A loop tryptophan, with aspartates close by on either side, marks the binding site on this target, a protein of peptidase inhibitor family I36. A short helix and neighboring strands complete the site, and the binder is a nanobody. The structures here are computed, so every effect on binding is a prediction, not a measurement.

Target sequence: MRKMFSAAAAFATAATAVVAMSGAAQAAPADDSWDGCPYGAVCIYGQGVVPANNPHPTDVYYSYGAHNLSNQVGNHWVLNNQYGGASMSLCKGYNGTDCGTPIAQGYGVNADLTPINSITLNRP

Starting nanobody: QVQLQESGGGLVQPGGSLRLSCAASGLTFSINAMGWFRQAPGKEREFVAMINSAGDSTDYADSVKGRFTISRDNGKNTVYLQMDSLKPEDTAVYYCAASTVYRKRAIKEEEYDSWGQGTQVTVSS

Predicted structure:
């Protein structure tokens, strides 16, 4: 039941897939970036950097799950520009362990990252 | 210590224009989402427009889309609402609001925690 029927159903419409691909290619692109943080990403900014004044994150993460950090000392802004209800957490342990309260999409936090050794991008 | 002061309200004829200003103090203005709300007599206060911290993303109530434009000048700690093609239905007290939390988007009243005193806009022939 590994959801392989969803892939098979998609291929059963191969003729219409060509039409769908054409229609999908015509969607208007929208760069919904937020102060330099790309759409769908969680972004960390340099120590003491205010994102709106210097929209150049130093770290950008897209995939769900844990991301280990290194050399993050002192206070940093962290922006959650994910979508679909996805949250993120700051975690004191590596590999997404010992995590704080989730931060909702569309929110930023200025946090002391010194004790933080990973972040998680959480599925909705 | 957060203070918002609206100005620019007044009486205008239908089809006319007004520009509202909101001067902010006591905020790190560059990280706050700013918005305009309005309250007509006997009605609940409703969302009009919002602008994000950098000024590069906006949102509008359907009733004002295409007629109103929100903008901000972070160097002056000021947000503006340009109101064109005004209708009698736009008659209301207009409130400037700020979110003191760093947010990408704020459209609900409870997402704003700092409010101005309001400025009256009256659209009448």
């Amino acid at each position: 039941m590994r959801k392989m029927f969803s892939a098979a159903a998609a291929f059963a419409t191969a003729a219409t897939a060509v039409v769908a691909m054409s229609g999908a290619a015509q969607a208007a692109p929208a760069d919904d970036s937020w102060d330099g943080c790309p759409y769908g990403a969680v972004c960390i900014y340099g120590q003491g950097v205010v994102p709106a004044n210097n929209p150049h994150p130093t770290d950008v993460y897209y995939s769900y799950g844990a991301h280990n950090l290194s050399n993050q000392v002192g206070n940093h802004w962290v922006l959650n520009n994910q979508y679909g209800g996805a949250s993120m957490s700051l975690c004191k342990g590596y590999n997404g362990t010992d995590c704080g309260t989730p931060i909702a999409q569309g929110y930023g936090v200025n946090a002391d990252l010194t004790p933080i050794n990973s972040i998680t991008l959480n599925r909705p | 210590q957060v203070q918002l002061q609206e100005s620019g309200g007044g009486l205008v004829q239908p089809g006319g224009s007004l520009r509202l200003s909101c001067a902010a103090s006591g905020l790190t203005f560059s990280i706050n989402a700013m918005g305009w709300f309005r309250q007509a007599p006997g009605k609940e206060r409703e969302f009009v427009a919002m602008i994000n911290s950098a000024g590069d993303s906006t949102d509008y109530a359907d009733s004002v889309k295409g007629r109103f434009t929100i903008s901000r000048d972070n160097g002056k700690n000021t947000v503006y609402l340009q109101m064109d093609s005004l209708k009698p239905e736009d008659t209301a007290v207009y409130y400037c609001a700020a979110s003191t939390v760093y947010r990408k988007r704020a459209i609900k009243e409870e997402e704003y925690d700092s409010w101005g005193q309001g400025t009256q806009v009256t659209v009448s022939s």

Numbering is sequential along each chain rather than by an antibody scheme, and residues are the binder's unless marked as the target's. Each mutant is compared with its parent, the best design so far.

## Mutant 1

Ser30 hydrogen-bonds to target Asn53, Ile31 touches target Trp77, and Tyr102 lies among target Trp34, Pro51, Trp77 and Leu79. Do S30L, I31R and Y102F reduce binding?

Prediction: Yes, they reduce it. Phe102 keeps most of the packing, but hydrogen bonds to target Asp35, Ala52 and Asn53 disappear. Arg31 still meets target Trp77. No single mutation can be blamed.

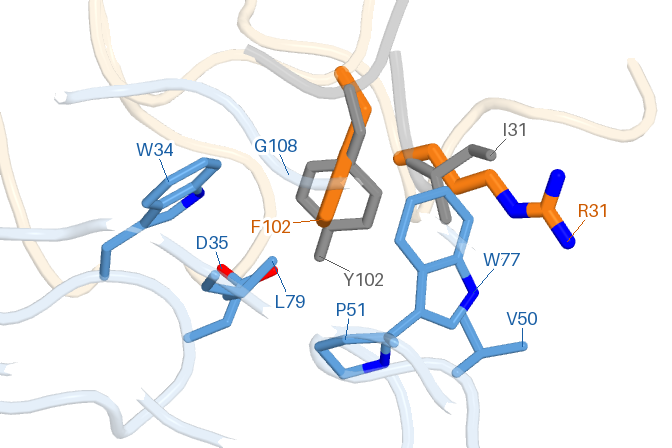
Y102F and I31R near target Trp34, Asp35 and Trp77, with old side chains gray, new ones orange and target residues blue. These views use one predicted model apiece and draw its polar contacts as dashes; the description keeps to bonds found in a majority of the models.

## Mutant 2

Ser53 hydrogen-bonds to target Asp35, which Ala54 grazes. Lys104 bonds to target Asp32 and Asn81 and lies against target Trp34. Do S53Q, A54L and K104Y reduce affinity?

Prediction: Yes, greatly. No reliable pose emerges, possibly because tyrosine cannot replace lysine's salt bridge.

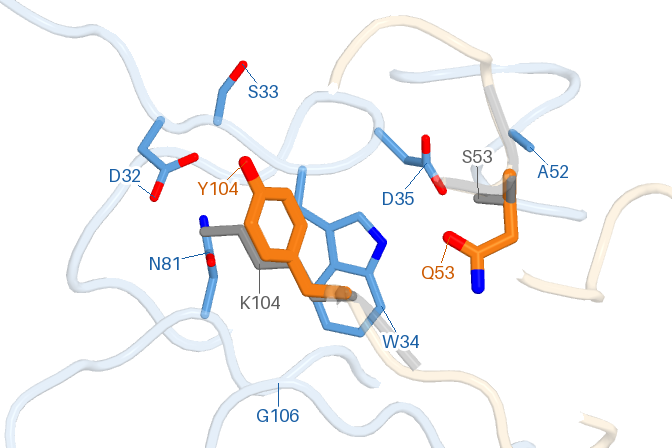
K104Y and S53Q overlaid on the parent's pose, near target Asp32, Trp34 and Asp35.

## Mutant 3

Tyr102, Arg103 and Lys104 bond to target Asp35, Tyr107 and Asp32, respectively. Is it correct that the Y102E, R103A, K104Y mutant outperforms the parent in binding?

Prediction: Incorrect; it badly underperforms and cannot be placed confidently. Removing two positive charges and adding a negative one probably suits the acidic site poorly.

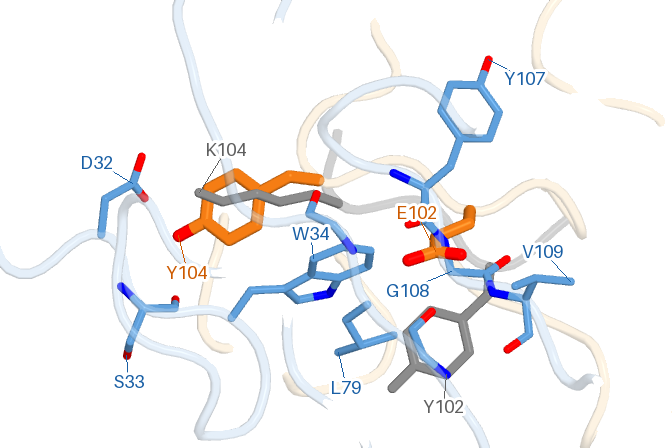
K104Y and Y102E overlaid on the parent's pose, near target Asp32, Trp34 and Leu79.

## Mutant 4

Ser30 bonds to target Asn53, and Lys104 packs against target Trp34, Asn81 and Gly106. Do S30I and K104R reduce binding?

Prediction: Yes, they reduce it. Ile30 loses the hydrogen bond. Arg104 keeps the salt bridge but packs only against target Trp34, suggesting that shape matters alongside charge.

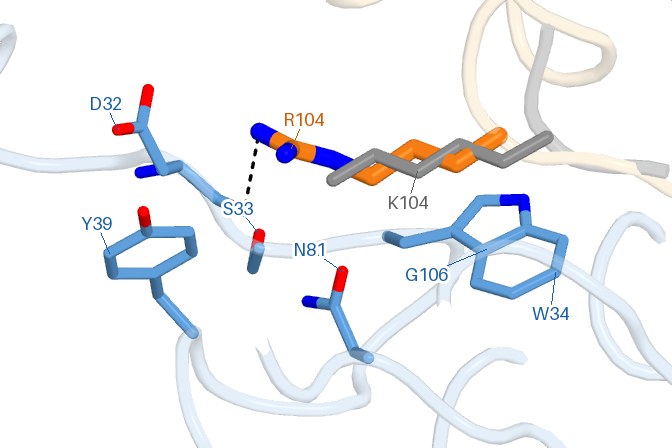
K104R beside target Asp32, Trp34 and Asn81.

## Mutant 5

Val101 and Arg103 touch target Tyr107, while Lys104 pairs with target Asp32. Do V101Y, R103Q and K104L reduce affinity?

Prediction: Yes, sharply. The pose is uncertain, perhaps because leucine offers neither lysine's charge nor its side-chain hydrogen bonds.

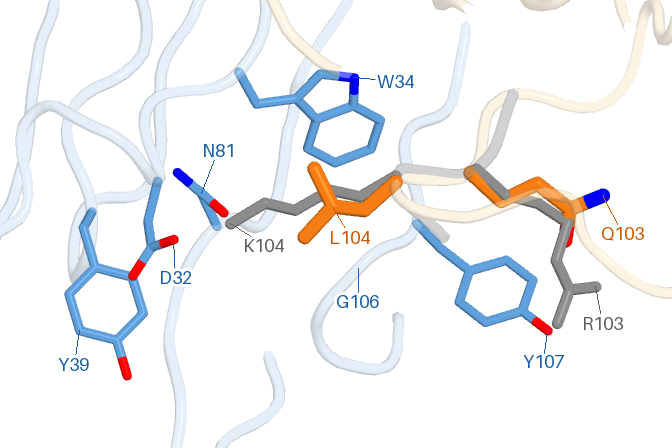
K104L and R103Q near target Asp32, Trp34 and Tyr107.

## Mutant 6

Arg103 packs against and hydrogen-bonds to target Tyr107; Ala106 and Glu110 make no lasting contact. Is it correct that the R103Q, A106V, E110A mutant outperforms the parent?

Prediction: Correct; it binds better and becomes the parent. Gln103 retains only the packing, Asn52 replaces Ser53 in bonding to target Asp35, and Asp56 settles against target Ser33 and Trp34. Val106 and Ala110 stay out of contact, though removing a negative charge may help near an acidic target.

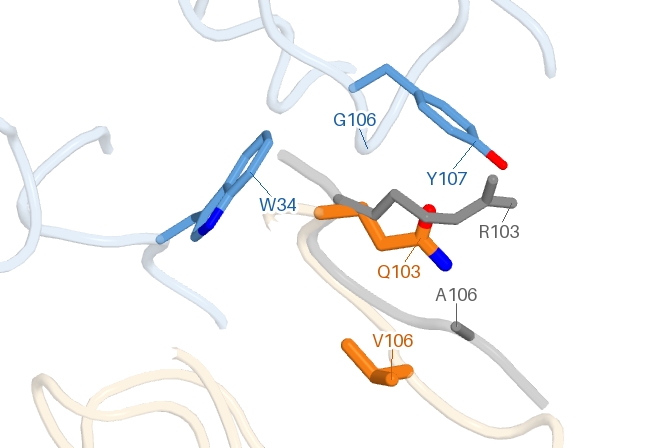
R103Q and A106V, with target Trp34, Gly106 and Tyr107.

## Mutant 7

Ser99 has no stable contact; Tyr102 bonds to target Asp35 and touches target Pro51, Trp77 and Leu79. Do S99T and Y102M reduce binding?

Prediction: No, they increase it, and both carry forward. Met102 gives up that bond but adds contacts with target Trp34 and Gly108. Its flexible chain may fit this hydrophobic patch better, although Thr99 could help indirectly.

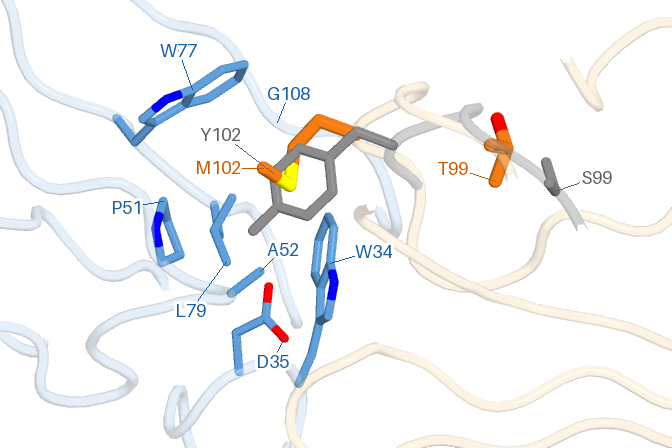
Y102M and S99T, with target Pro51, Trp77 and Leu79.

## Mutant 8

Phe29's backbone bonds to target Asn53, Ser53 touches target Ala52, and Val101 has no steady partner. Do F29I, S53K and V101R reduce affinity?

Prediction: No, they raise it, and all three carry forward. Ile29 adds packing and Lys53 a hydrogen bond at target Asn53, while Asn32 reaches target Ala52. This fuller hold on the helix may outweigh lost contacts, including Met102's with target Gly108. Arg101 finds no partner.

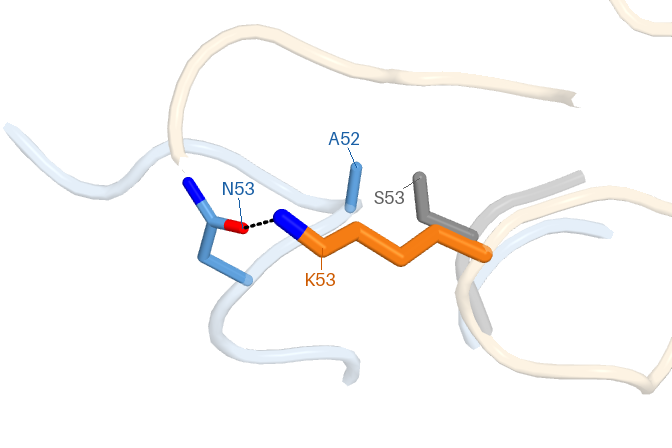
S53K beside target Ala52 and Asn53.

## Mutant 9

Lys53 holds the target helix, Met102 the hydrophobic patch, and Gln103 target Tyr107. Is it correct that reverting them with K53S, M102Y and Q103R improves binding?

Prediction: Incorrect; binding falls steeply. Tyr102 and Arg103 regain their hydrogen bonds, but Ser53 only skims the helix and Ile29 and Asn32 release it, which likely costs more.

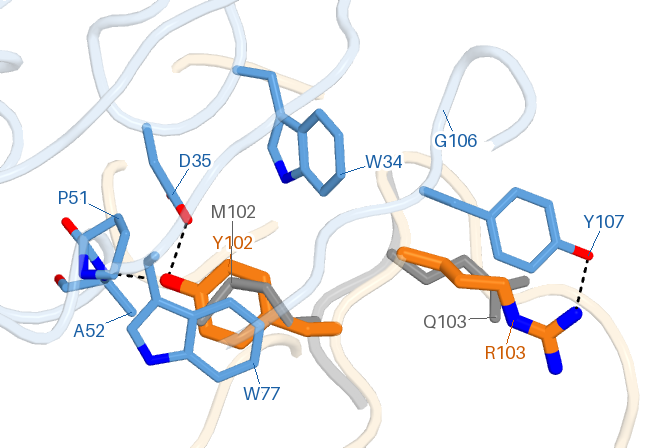
M102Y and Q103R near target Asp35, Trp77 and Tyr107.

## Mutant 10

Ala54 touches target Pro55, Asp56 bonds to the backbone of target Asp35 and Gly36, and Lys104 packs against target Asn81. Do A54L, D56F and K104R reduce binding?

Prediction: Yes, greatly. Leu54 adds contact with target Asp35, but Phe56 loses the backbone bonds and Arg104 that packing. A looser hold on the acidic loop is a plausible cause.

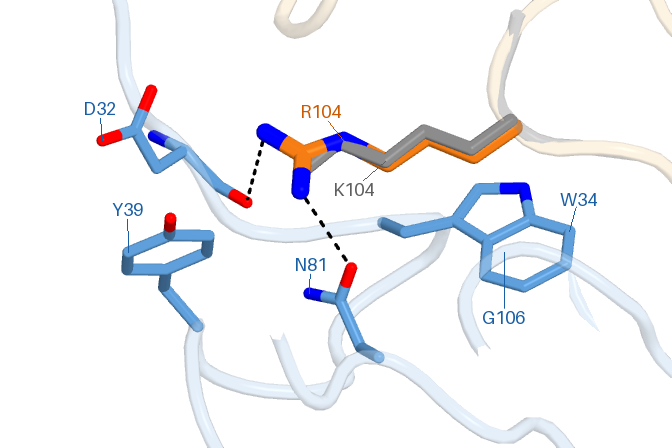
K104R near target Asp32, Trp34 and Asn81, with the parent overlaid on the new pose.

## Mutant 11

Asp56 grips the target loop's backbone, and Ser57 brushes target Ser33. Do D56A and S57R reduce affinity?

Prediction: Yes, sharply. Arg57 gains a salt bridge to target Asp32, but Ala56 loses contact. Aspartate's hydrogen bonds and packing seem worth its closeness to the like-charged target Asp35.

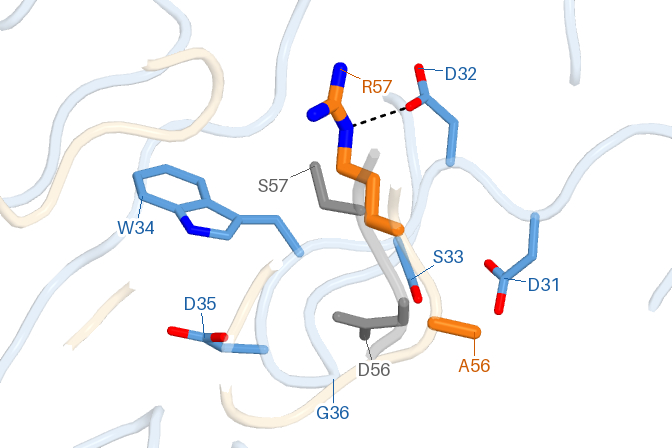
D56A and S57R near target Asp32, Asp35 and Gly36.

## Mutant 12

Ile29 holds target Asn53, and Ile31 grazes target Ala52. Is it correct that the I29L, I31L mutant outperforms the parent?

Prediction: Incorrect; it falls far short. The pose shifts, Leu31 makes only glancing contact, and Leu29 and Lys53 lose their bonds to target Asn53. Side-chain branching may help position CDR1.

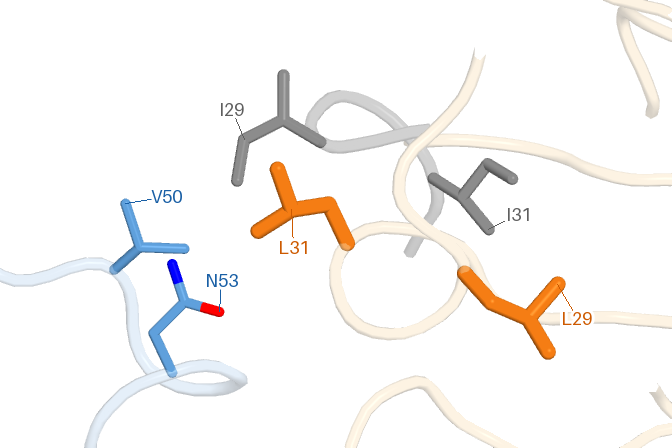
I29L and I31L near target Val50 and Asn53, with the parent overlaid on the new pose.

## Mutant 13

Ile29 touches target Asn53, Ser57 skims target Ser33, and Gln103 rests on target Tyr107. Do I29F, S57R and Q103Y reduce binding?

Prediction: Yes, by a wide margin. Both aromatics keep those partners and Arg57 pairs with target Asp32, so the contacts do not explain the loss.

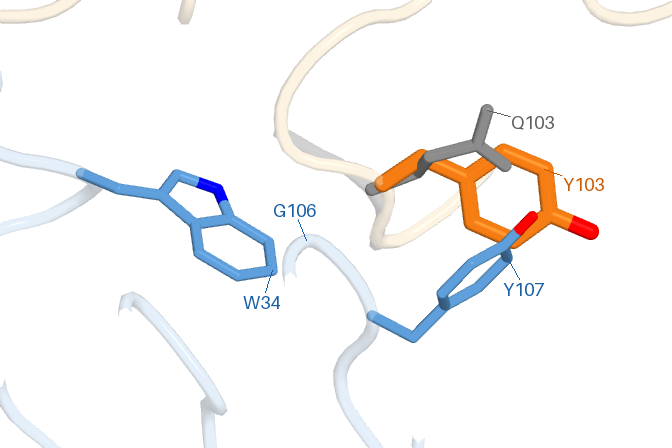
Q103Y near target Trp34, Gly106 and Tyr107.

## Mutant 14

Asn32 touches target Ala52, and Met102 lies against target Pro51, Trp77 and Leu79. Do N32Y and M102L reduce affinity?

Prediction: Yes, greatly, leaving no dependable pose. Tyrosine may crowd the helix, or branched leucine may fit the patch poorly.

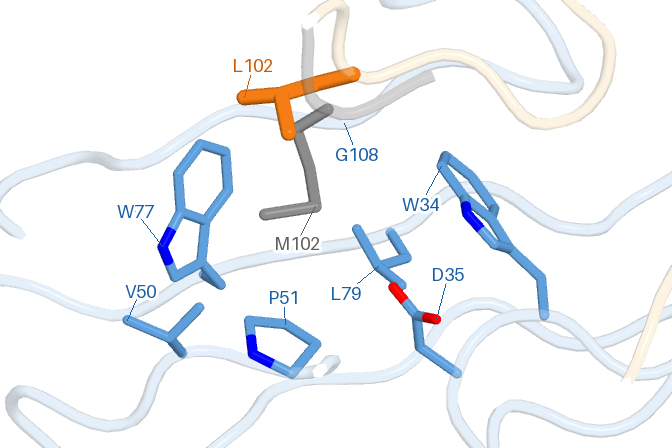
M102L near target Pro51, Trp77 and Leu79.

## Mutant 15

Asn52 bonds to target Asp35, Asp56 to the loop's backbone, and Arg105 to target Asp32. Is it correct that the N52G, D56T, R105K mutant outperforms the parent?

Prediction: Incorrect; it badly underperforms. Gly52 and Lys105 lose contact, and Thr56 bonds to target Ser33 instead. The thinner polar network probably explains the drop.

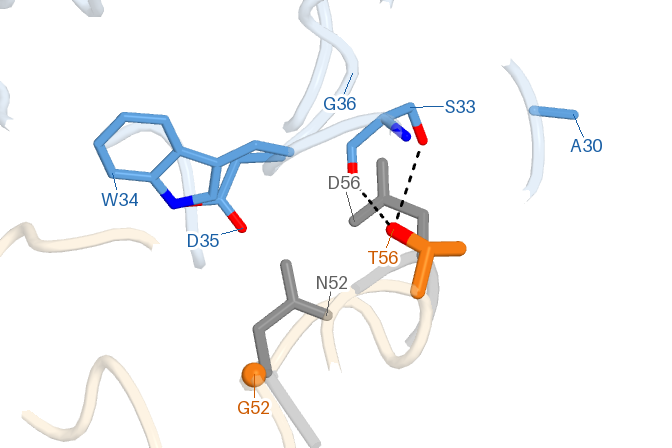
D56T and N52G near target Ser33, Asp35 and Gly36.

## Mutant 16

Ile29 meets target Asn53, Met102 the hydrophobic patch, and Gln103 target Tyr107. Do I29F, M102F and Q103Y reduce binding?

Prediction: Yes, steeply. Phe102 and Tyr103 maintain packing, but Phe29 loses the backbone bond and Asn32 leaves target Ala52. The added bulk may displace CDR1 from the helix.

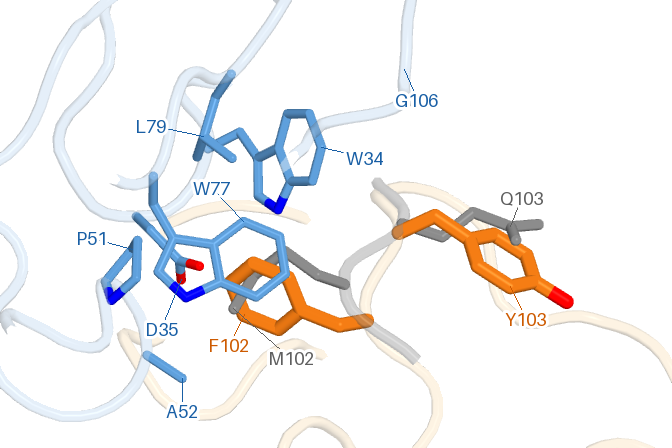
M102F and Q103Y, with target Pro51, Ala52 and Trp77.

## Mutant 17

Ile31 brushes target Ala52, while Asp56 and Lys104 both touch target Trp34 and bond to its loop. Do I31L, D56Y and K104I reduce affinity?

Prediction: Yes, greatly. No convincing pose is found, plausibly because two polar anchors go at once.

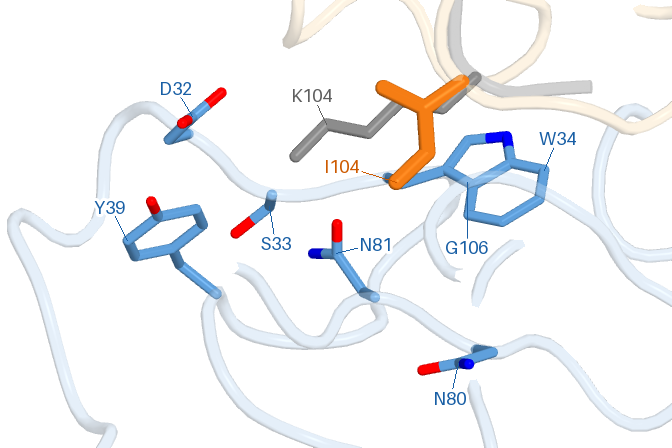
K104I overlaid on the parent's pose, near target Asp32, Trp34 and Asn81.

## Mutant 18

Lys53 contacts target Ala52 and Asn53, and Gln103 touches target Tyr107. Is it correct that the K53S, Q103R mutant outperforms the parent?

Prediction: Incorrect; it falls far behind. Arg103 still meets target Tyr107, but helix contacts fade at positions 29, 32 and 53, as in mutant 9, despite Met102 remaining. Losing Lys53 is the likelier cause, though it is not tested alone.

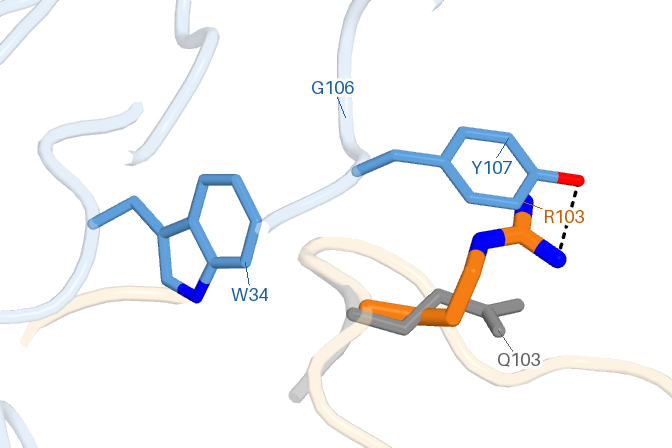
Q103R near target Trp34, Gly106 and Tyr107.

## The resulting design

Mutant 8 is best overall, with far better predicted binding than the start. It carries F29I, S53K, S99T, V101R, Y102M, R103Q, A106V and E110A.

Final sequence: QVQLQESGGGLVQPGGSLRLSCAASGLTISINAMGWFRQAPGKEREFVAMINKAGDSTDYADSVKGRFTISRDNGKNTVYLQMDSLKPEDTAVYYCAATTRMQKRVIKEAEYDSWGQGTQVTVSS

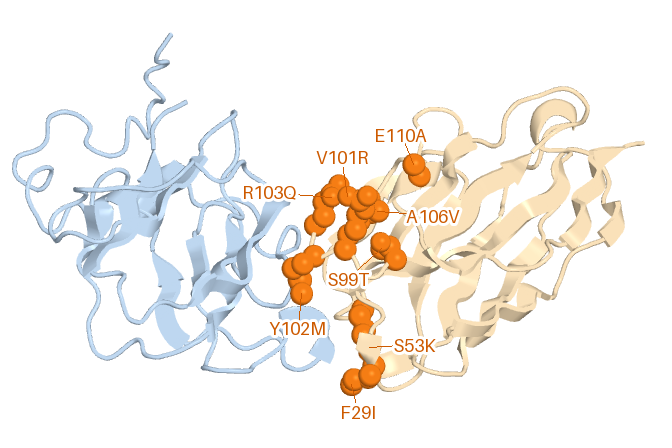
The final complex, with the target pale blue, the binder pale orange and side chains that differ from the start as orange spheres.

## What this target wants

At the target's acidic loop, the predictions favor precisely placed polar groups: Lys104 reaching past target Trp34 to target Asn81, Asp56 accepting backbone hydrogen bonds, Asn52 bonding to target Asp35, and Arg105 pairing with target Asp32.

At the target helix, they favor branched Ile29, compact Asn32 and long, hydrogen-bonding Lys53. Flexible, nonpolar Met102 suits target Pro51, Trp77 and Leu79, and neutral Gln103 suffices against target Tyr107.

Because mutations come in groups, these preferences are inferences. Still, the predictions argue against replacing Lys104, even with arginine, removing Asp56, loading positions 29, 32 and 103 with aromatics, or trading helix contacts for extra hydrogen bonds elsewhere.